Designing a minibinder against a putative ribosomal RNA methyltransferase

The binder covers a surface of helices and loops, with both nonpolar and charged side chains, on the putative ribosomal RNA large subunit methyltransferase H from Methanoregulaceae.

The target sequence, which may be one domain of the protein: MQVQIVGVGKVREAYLQEGIREYLARIRPYFRVEVIDVRDEKIPPESPHGGNAPILEKEGERLLSAARGSGVIVLLDVAGEPWSSSDLANRISAWLMDGHSTVSFLIGGPLGVSERVRREAQHTVSLSRMTFPHQMVRLIILEQIYRAARIHRGDPYHK

The starting minibinder, 63 residues long: SSDDELAAAFAAMSPEEFEEFAAELKERFGQSGMLSIAKRVLQHYYQSFSPEQREIFRRIFLS

This is the structural model for those sequences.
Amino acid sequence: MQVQIVGVGKVREAYLQEGIREYLARIRPYFRVEVIDVRDEKIPPESPHGGNAPILEKEGERLLSAARGSGVIVLLDVAGEPWSSSDLANRISAWLMDGHSTVSFLIGGPLGVSERVRREAQHTVSLSRMTFPHQMVRLIILEQIYRAARIHRGDPYHK
Amino acid sequence: SSDDELAAAFAAMSPEEFEEFAAELKERFGQSGMLSIAKRVLQHYYQSFSPEQREIFRRIFLS
Repeated sequence: MQVQIVGVGKVREAYLQEGIREYLARIRPYFRVEVIDVRDEKIPPESPHGGNAPILEKEGERLLSAARGSGVIVLLDVAGEPWSSSDLANRISAWLMDGHSTVSFLIGGPLGVSERVRREAQHTVSLSRMTFPHQMVRLIILEQIYRAARIHRGDPYHK
Repeated sequence: SSDDELAAAFAAMSPEEFEEFAAELKERFGQSGMLSIAKRVLQHYYQSFSPEQREIFRRIFLS
């Protein structure tokens, strides 16, 4: 089973890139994990009519295109269903047992996601009550995947 | 730019929100030995923090 993390925009910050690389290296013995960045849209300095729908539709199409062929699509959203680290670990184990080849976690840009992305996701999930900057959500999900792997092995990491 | 977006995201946080955010980062990344990365991420934006956010950062990461 492969896990994909598909995020809008590119992580340019060296410290975030370093953290991403470190978690990918730590996860590698447990799961195949891939981080995929899709192009963001320019956000006008001010959007006086709240006309962000064309931006969200373009970004959403890129997210869904990158996740094409995934058996499970999970949208990460602070307003989603709250999952504990144990909930995530149990879900990953169930998806593996069900024979899904690919599971994709989607991260929207700063304006969120289109309605189509919300409809296509099998789960809309919150991993924290806090709203993280969207660039940092990649680190949060990678930490949670690593934690899920350690819980599955009964390792003391999750204490 | 992505750097400006992160600075703006932090600037939009109340002191209470920033404290919860910083504490959650410390907890999540501290257990994996990744605390230095969490600290360096926040330190990069330290000069753009409010006085309250700077105090919270120092208390959580430098104490």

All structures and effects on binding are computed, and none has been tested by experiment. Each round makes substitutions in the working design, the best so far, and is judged against it. Target residues are always labelled as such; all others belong to the binder.

1. What does S32T do in the loop between binder helices 2 and 3? Result: The ranking hardly moves, and S32 stays. Threonine keeps serine's hydrogen bonds to target Y23 and R26, while trading contact with target Y157 for target E143 and Y146. The added methyl group seems to offer little.

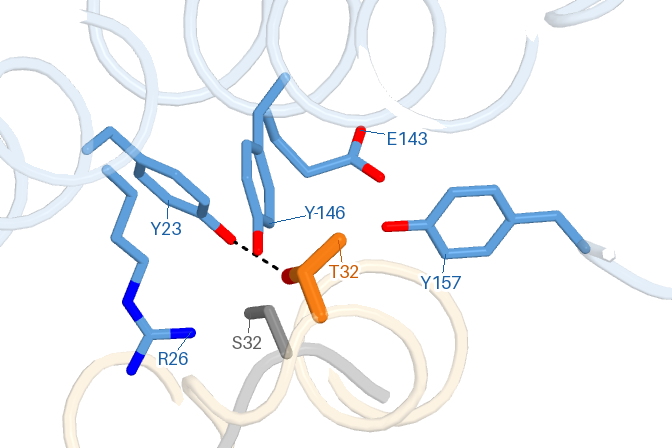
S32T beside target Y23, R26, E143, Y146 and Y157, with the old side chain gray, the new one orange and target residues blue. The close-ups each come from a single predicted structure, whose polar contacts are dashed; the discussion ignores those that don't recur across predictions.

2. How does L6E fare in helix 1? Result: It ranks about the same, so L6 remains. Leucine lies against target P133, Q135 and M136; glutamate keeps the proline contact and hydrogen bonds to the backbone of target H134 and Q135. Nearby S2 and E5 lose hydrogen bonds, perhaps cancelling that gain.

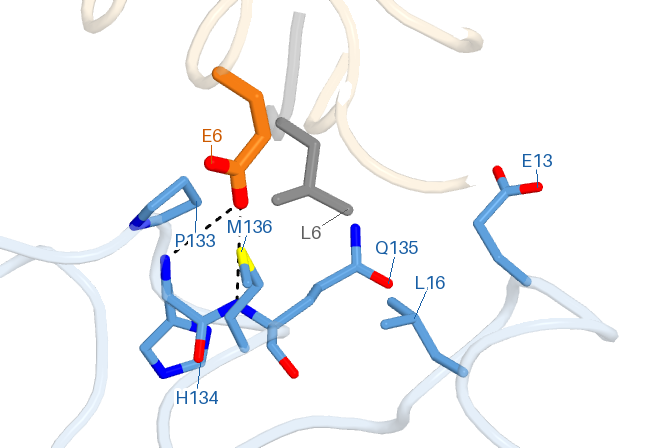
L6E with target E13, L16 and P133 through M136.

3. What follows from combining F10W, E24L and R40F, one in each helix? Result: The set is predicted to impair binding severely and is dropped. It enlarges a ring resting on target M136 and removes the side chains that hydrogen bond to target S128 and form a salt bridge with target E18. The variant cannot be placed reliably, so contacts cannot identify the cause.

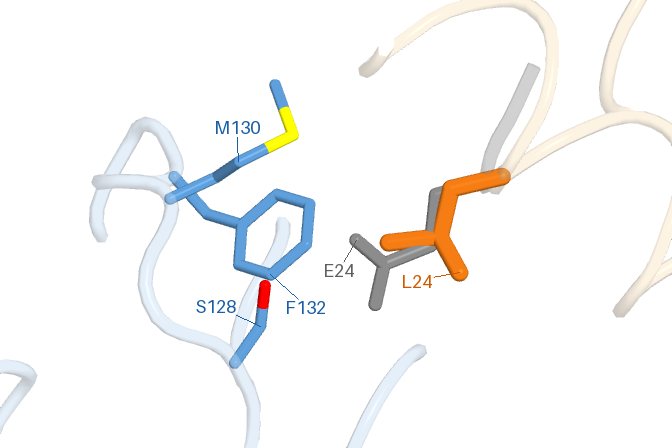
E24L near target S128, M130 and F132.

4. What about A9E in helix 1, with G33P and V41L in helix 3? Result: This ranks better and becomes the working design. E9 keeps alanine's contact with target P133 and adds a hydrogen bond to the backbone of target H134. L41 stays against target L16 and M136 but exchanges target Y15 for target E13, to which Y45 now hydrogen bonds. P33, like glycine, only grazes target R26, though it may stiffen the start of the helix. The three contributions cannot be separated here.

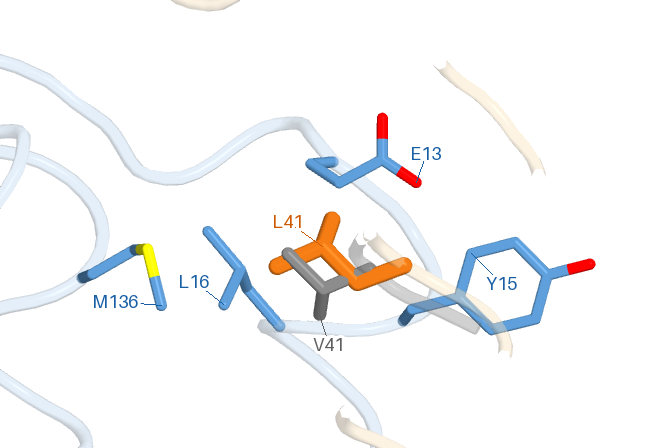
V41L among target E13, Y15, L16 and M136.

5. Does pairing S2G in helix 1 with I37Y in helix 3 change the prediction? Result: Not appreciably, and neither is kept. Isoleucine only skims target Y15 and G19, whereas tyrosine covers target E18, G19 and E22 and hydrogen bonds to the last. Meanwhile, position 2 largely lets go of target R12 and Q135, and E24 loses its hydrogen bond to target S128. Gains and losses may balance.

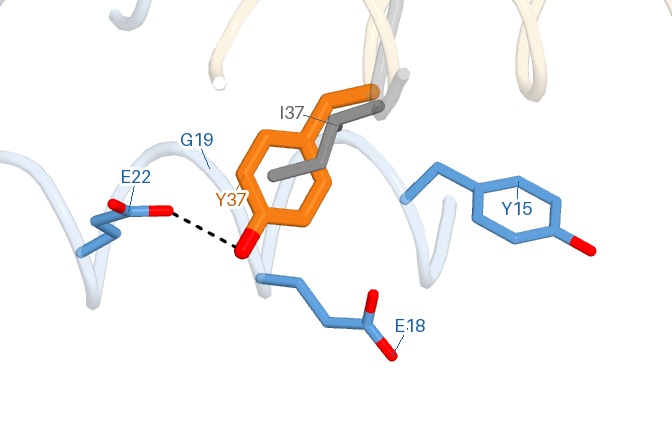
I37Y beside target Y15, E18, G19 and E22.

6. What happens when I37Y comes with M34A, also in helix 3? Result: The pair is predicted to improve binding, and both are carried forward. Alanine retains methionine's contacts with target Y23 and L139, adds target E143, and hydrogen bonds through its backbone to target Y23, which P33 now touches too. Y37 repeats its contacts from round 5. A smaller residue 34 may let the helix settle closer, but M34A is not tested alone.

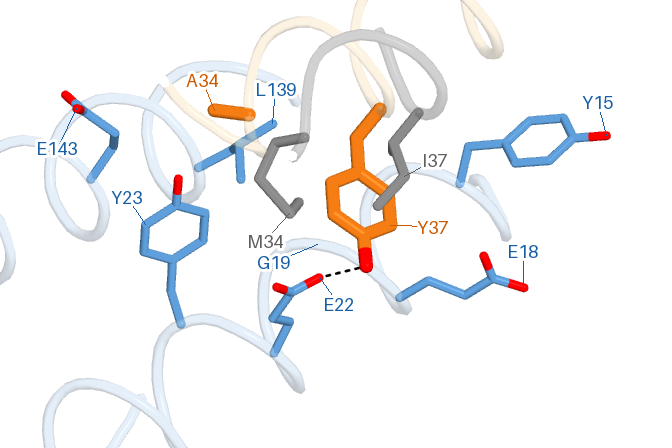
M34A and I37Y with target E18, G19, E22, Y23, L139 and E143.

7. What does trimming further, with A34G, do? Result: Predicted binding is essentially unchanged, and A34 stays. Glycine loses the side-chain packing but preserves the backbone hydrogen bond to target Y23. F29 reaches target L139 and S32 hydrogen bonds to target Y23, possibly compensating.

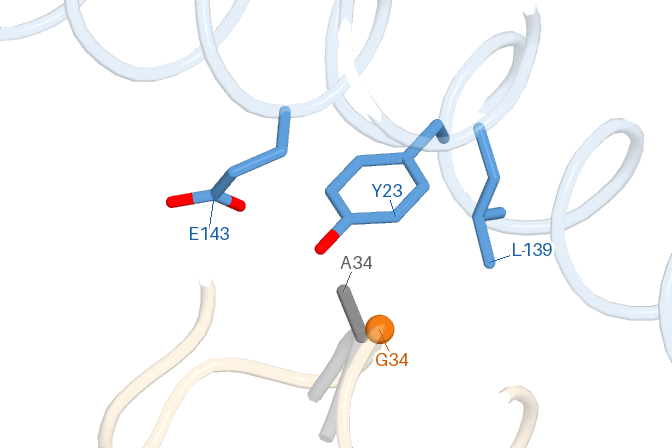
A34G near target Y23, L139 and E143.

8. How does P33G, restoring the original residue, compare? Result: It ranks far worse, so proline stays. P33 rests against target E22 and Y23, whereas glycine merely brushes target R26. A34 also loses its hydrogen bond to target Y23, and L25 leaves target F132. Proline's rigid backbone probably helps position this version of the binder.

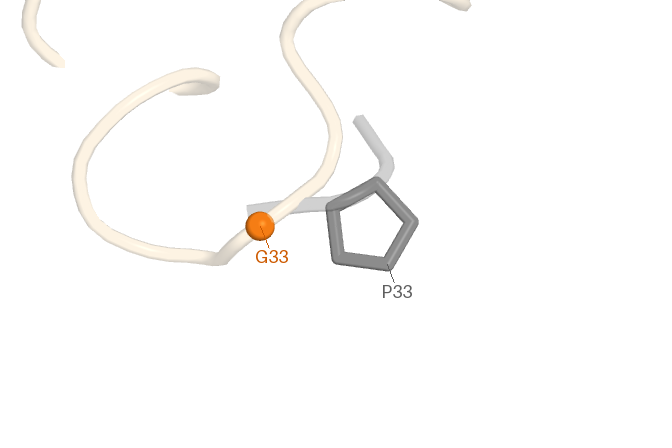
P33G, with the previous binder superimposed on the new pose.

9. What comes of introducing aromatic rings with L25W, P33Y and L41Y? Result: A large loss of binding is predicted, and the working design stands. Both leucines, in helices 2 and 3, had met target M136, and proline had met target E22 and Y23. Crowding or lost rigidity is plausible, but the variant has no dependable pose to check this against.

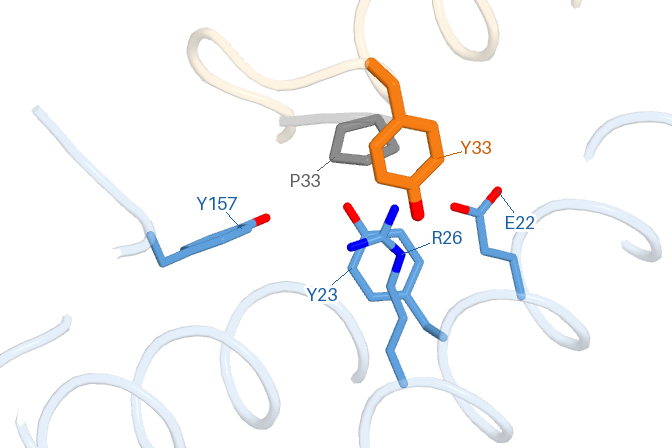
P33Y overlaid on the earlier design's pose, near target E22, Y23, R26 and Y157.

10. What is the effect of F29L, at the end of helix 2? Result: It ranks better and joins the working design. Leucine keeps phenylalanine's contacts with target I140 and E143, and its backbone gains a hydrogen bond to target R147. Along the helix, L25 reaches target I140, while E20 and E24 form salt bridges with target R129. The smaller side chain may seat helix 2 better, although R40 loses its salt bridge with target E18.

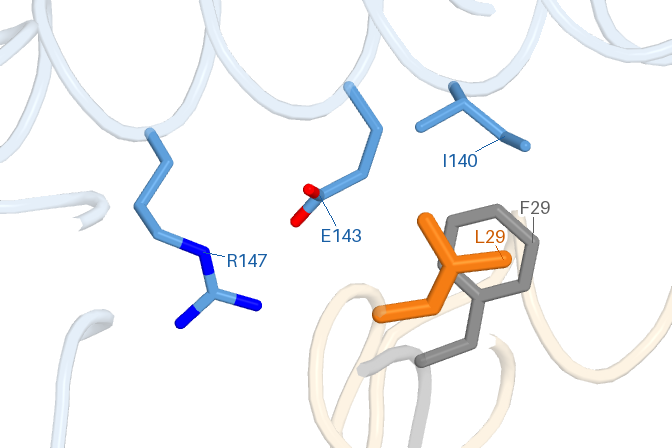
F29L beside target I140, E143 and R147.

11. What does S2G do alone? Result: The two designs rank about level, and S2 remains. Serine hydrogen bonds to target R12, while glycine scarcely reaches it. That bond near the chain's end appears dispensable.

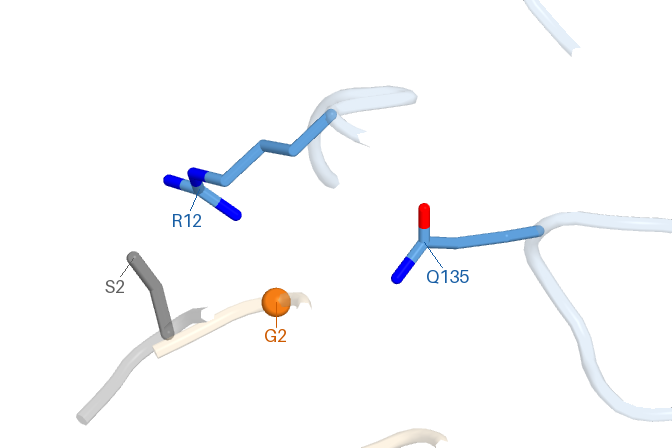
S2G near target R12 and Q135.

12. And S2G together with E17R in helix 2 and S32T in the loop? Result: These are predicted to impair binding and are set aside. Positions 17 and 32 still touch target M130 and E143, respectively, but the hydrogen bond to target R12 goes, as does E20's salt bridge with target R129. Since S2G and S32T were each neutral earlier, the charge reversal is a suspect, though unproven.

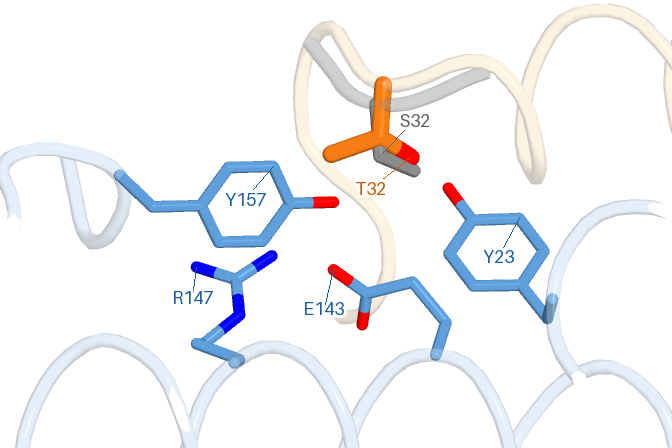
S32T with target Y23, E143, R147 and Y157.

13. How does E17L fare by itself? Result: It ranks worse, and E17 stays. Either side chain lies against target M130, and R40 even regains its salt bridge with target E18, so the contacts do not explain the decline. A preference for negative charge near target R129 would fit both this round and round 12.

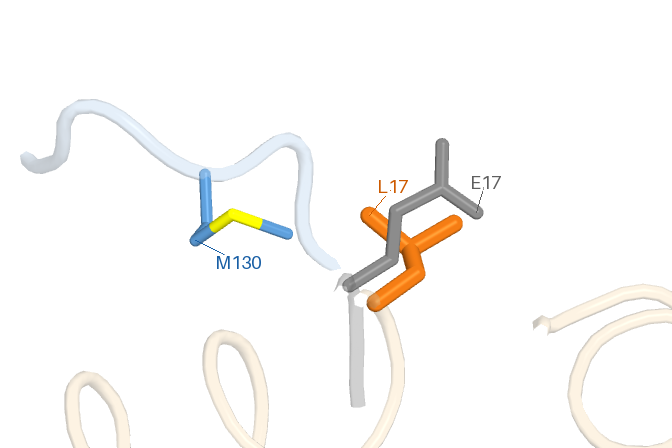
E17L beside target M130.

14. What do A38I and Y45F do in helix 3? Result: They leave the ranking much as it was and are not adopted. Isoleucine fits against target M136, L139 and I140, where alanine made little contact. However, L25 loses target M136 and I140, and F45 lacks the hydroxyl that bonded to target E13. Packing seems mostly to be redistributed.

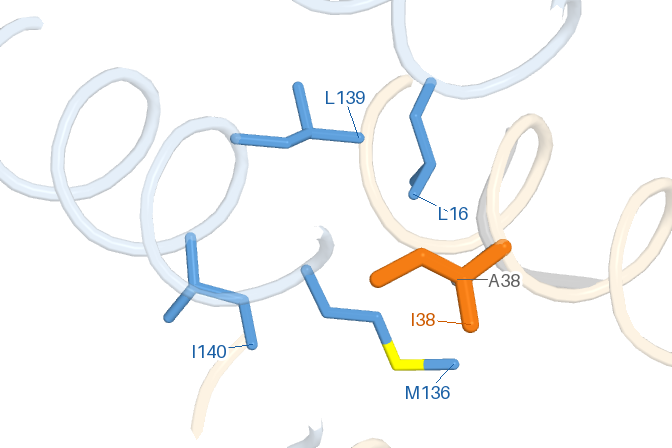
A38I among target L16, M136, L139 and I140.

15. How does the design respond to E5F in helix 1 plus L29H? Result: It ranks far worse, and both are discarded. F5 removes a negative charge near target D40 and touches target P110. H29 still meets target I140 and E143 but loses the hydrogen bond to target R147, while E20, L25 and R28 also lose contacts. A polar ring may unsettle helix 2, though E5F could share responsibility.

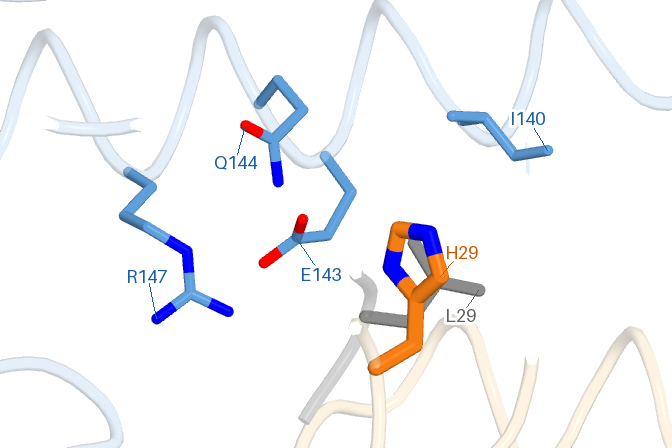
L29H with target I140, E143, Q144 and R147.

16. What is expected from E20Y, Y37S and R40I? Result: Together they are predicted to impair binding greatly, and none is kept. Y20 touches target R129 and M130, but both salt bridges to that arginine disappear. S37 gives up tyrosine's coverage of target E18, G19 and E22, while I40, like arginine, contacts target Y15. Lost charge pairing and lost packing may both matter.

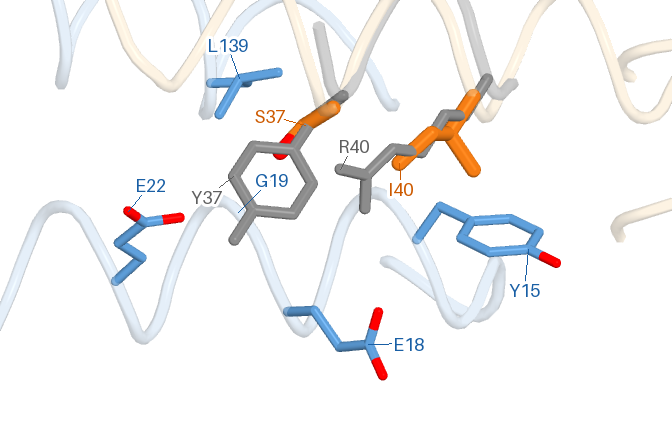
Y37S and R40I near target Y15, E18, G19, E22 and L139.

17. Where do L29E, P33V and A38V leave the design? Result: It ranks far worse, so the working design is unchanged. No trustworthy pose emerges to explain why. A charge where leucine met target I140 and E143 could be unfavorable, as could losing the proline against target Y23; the effect of enlarging A38 is unresolved.

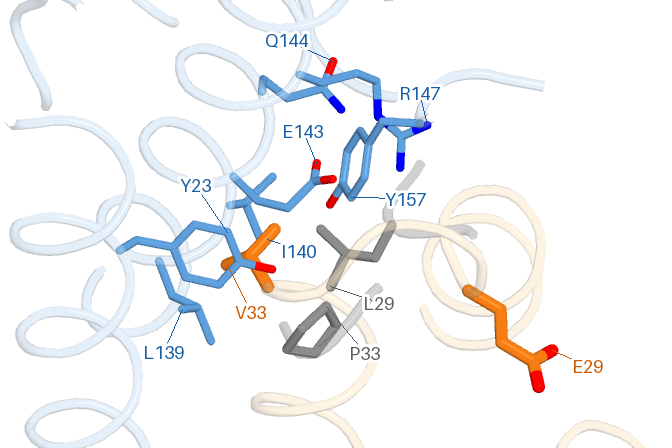
P33V and L29E overlaid on the earlier design's pose, near target Y23, L139, I140, E143 and R147.

The best design overall comes from round 10 and carries A9E, F29L, G33P, M34A, I37Y and V41L. It ranks far better than the start, with a confidently predicted interface.

Its sequence: SSDDELAAEFAAMSPEEFEEFAAELKERLGQSPALSYAKRLLQHYYQSFSPEQREIFRRIFLS

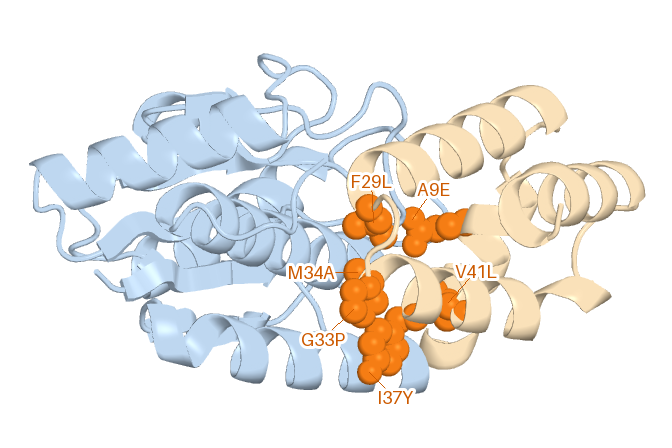
The final complex, with the target pale blue, the binder pale orange and side chains that differ from the start as orange spheres.

The predictions favor a nonpolar center: L6, F10 and M13 around target P133, F21, L25 and L41 around target M136, and leucine at 29 against target I140. At the start of helix 3 they favor proline at 33 followed by a small residue, accompanied by tyrosine at 37 across target E18, G19 and E22. Around this center, the favored design has glutamate at 17, glutamates at 20 and 24 paired with target R129, and R28 hydrogen bonding to target Q144 and the backbone of target W83 and L127.

Single substitutions support L29, P33 and E17 most directly, whereas the serine at position 2 appears optional. The predictions argue against glycine at 33 and leucine at 17. Less certainly, because the evidence comes from combinations, they discourage polar residues at 29, several larger rings in the center at once, and removing the E20 charge along with the Y37 ring.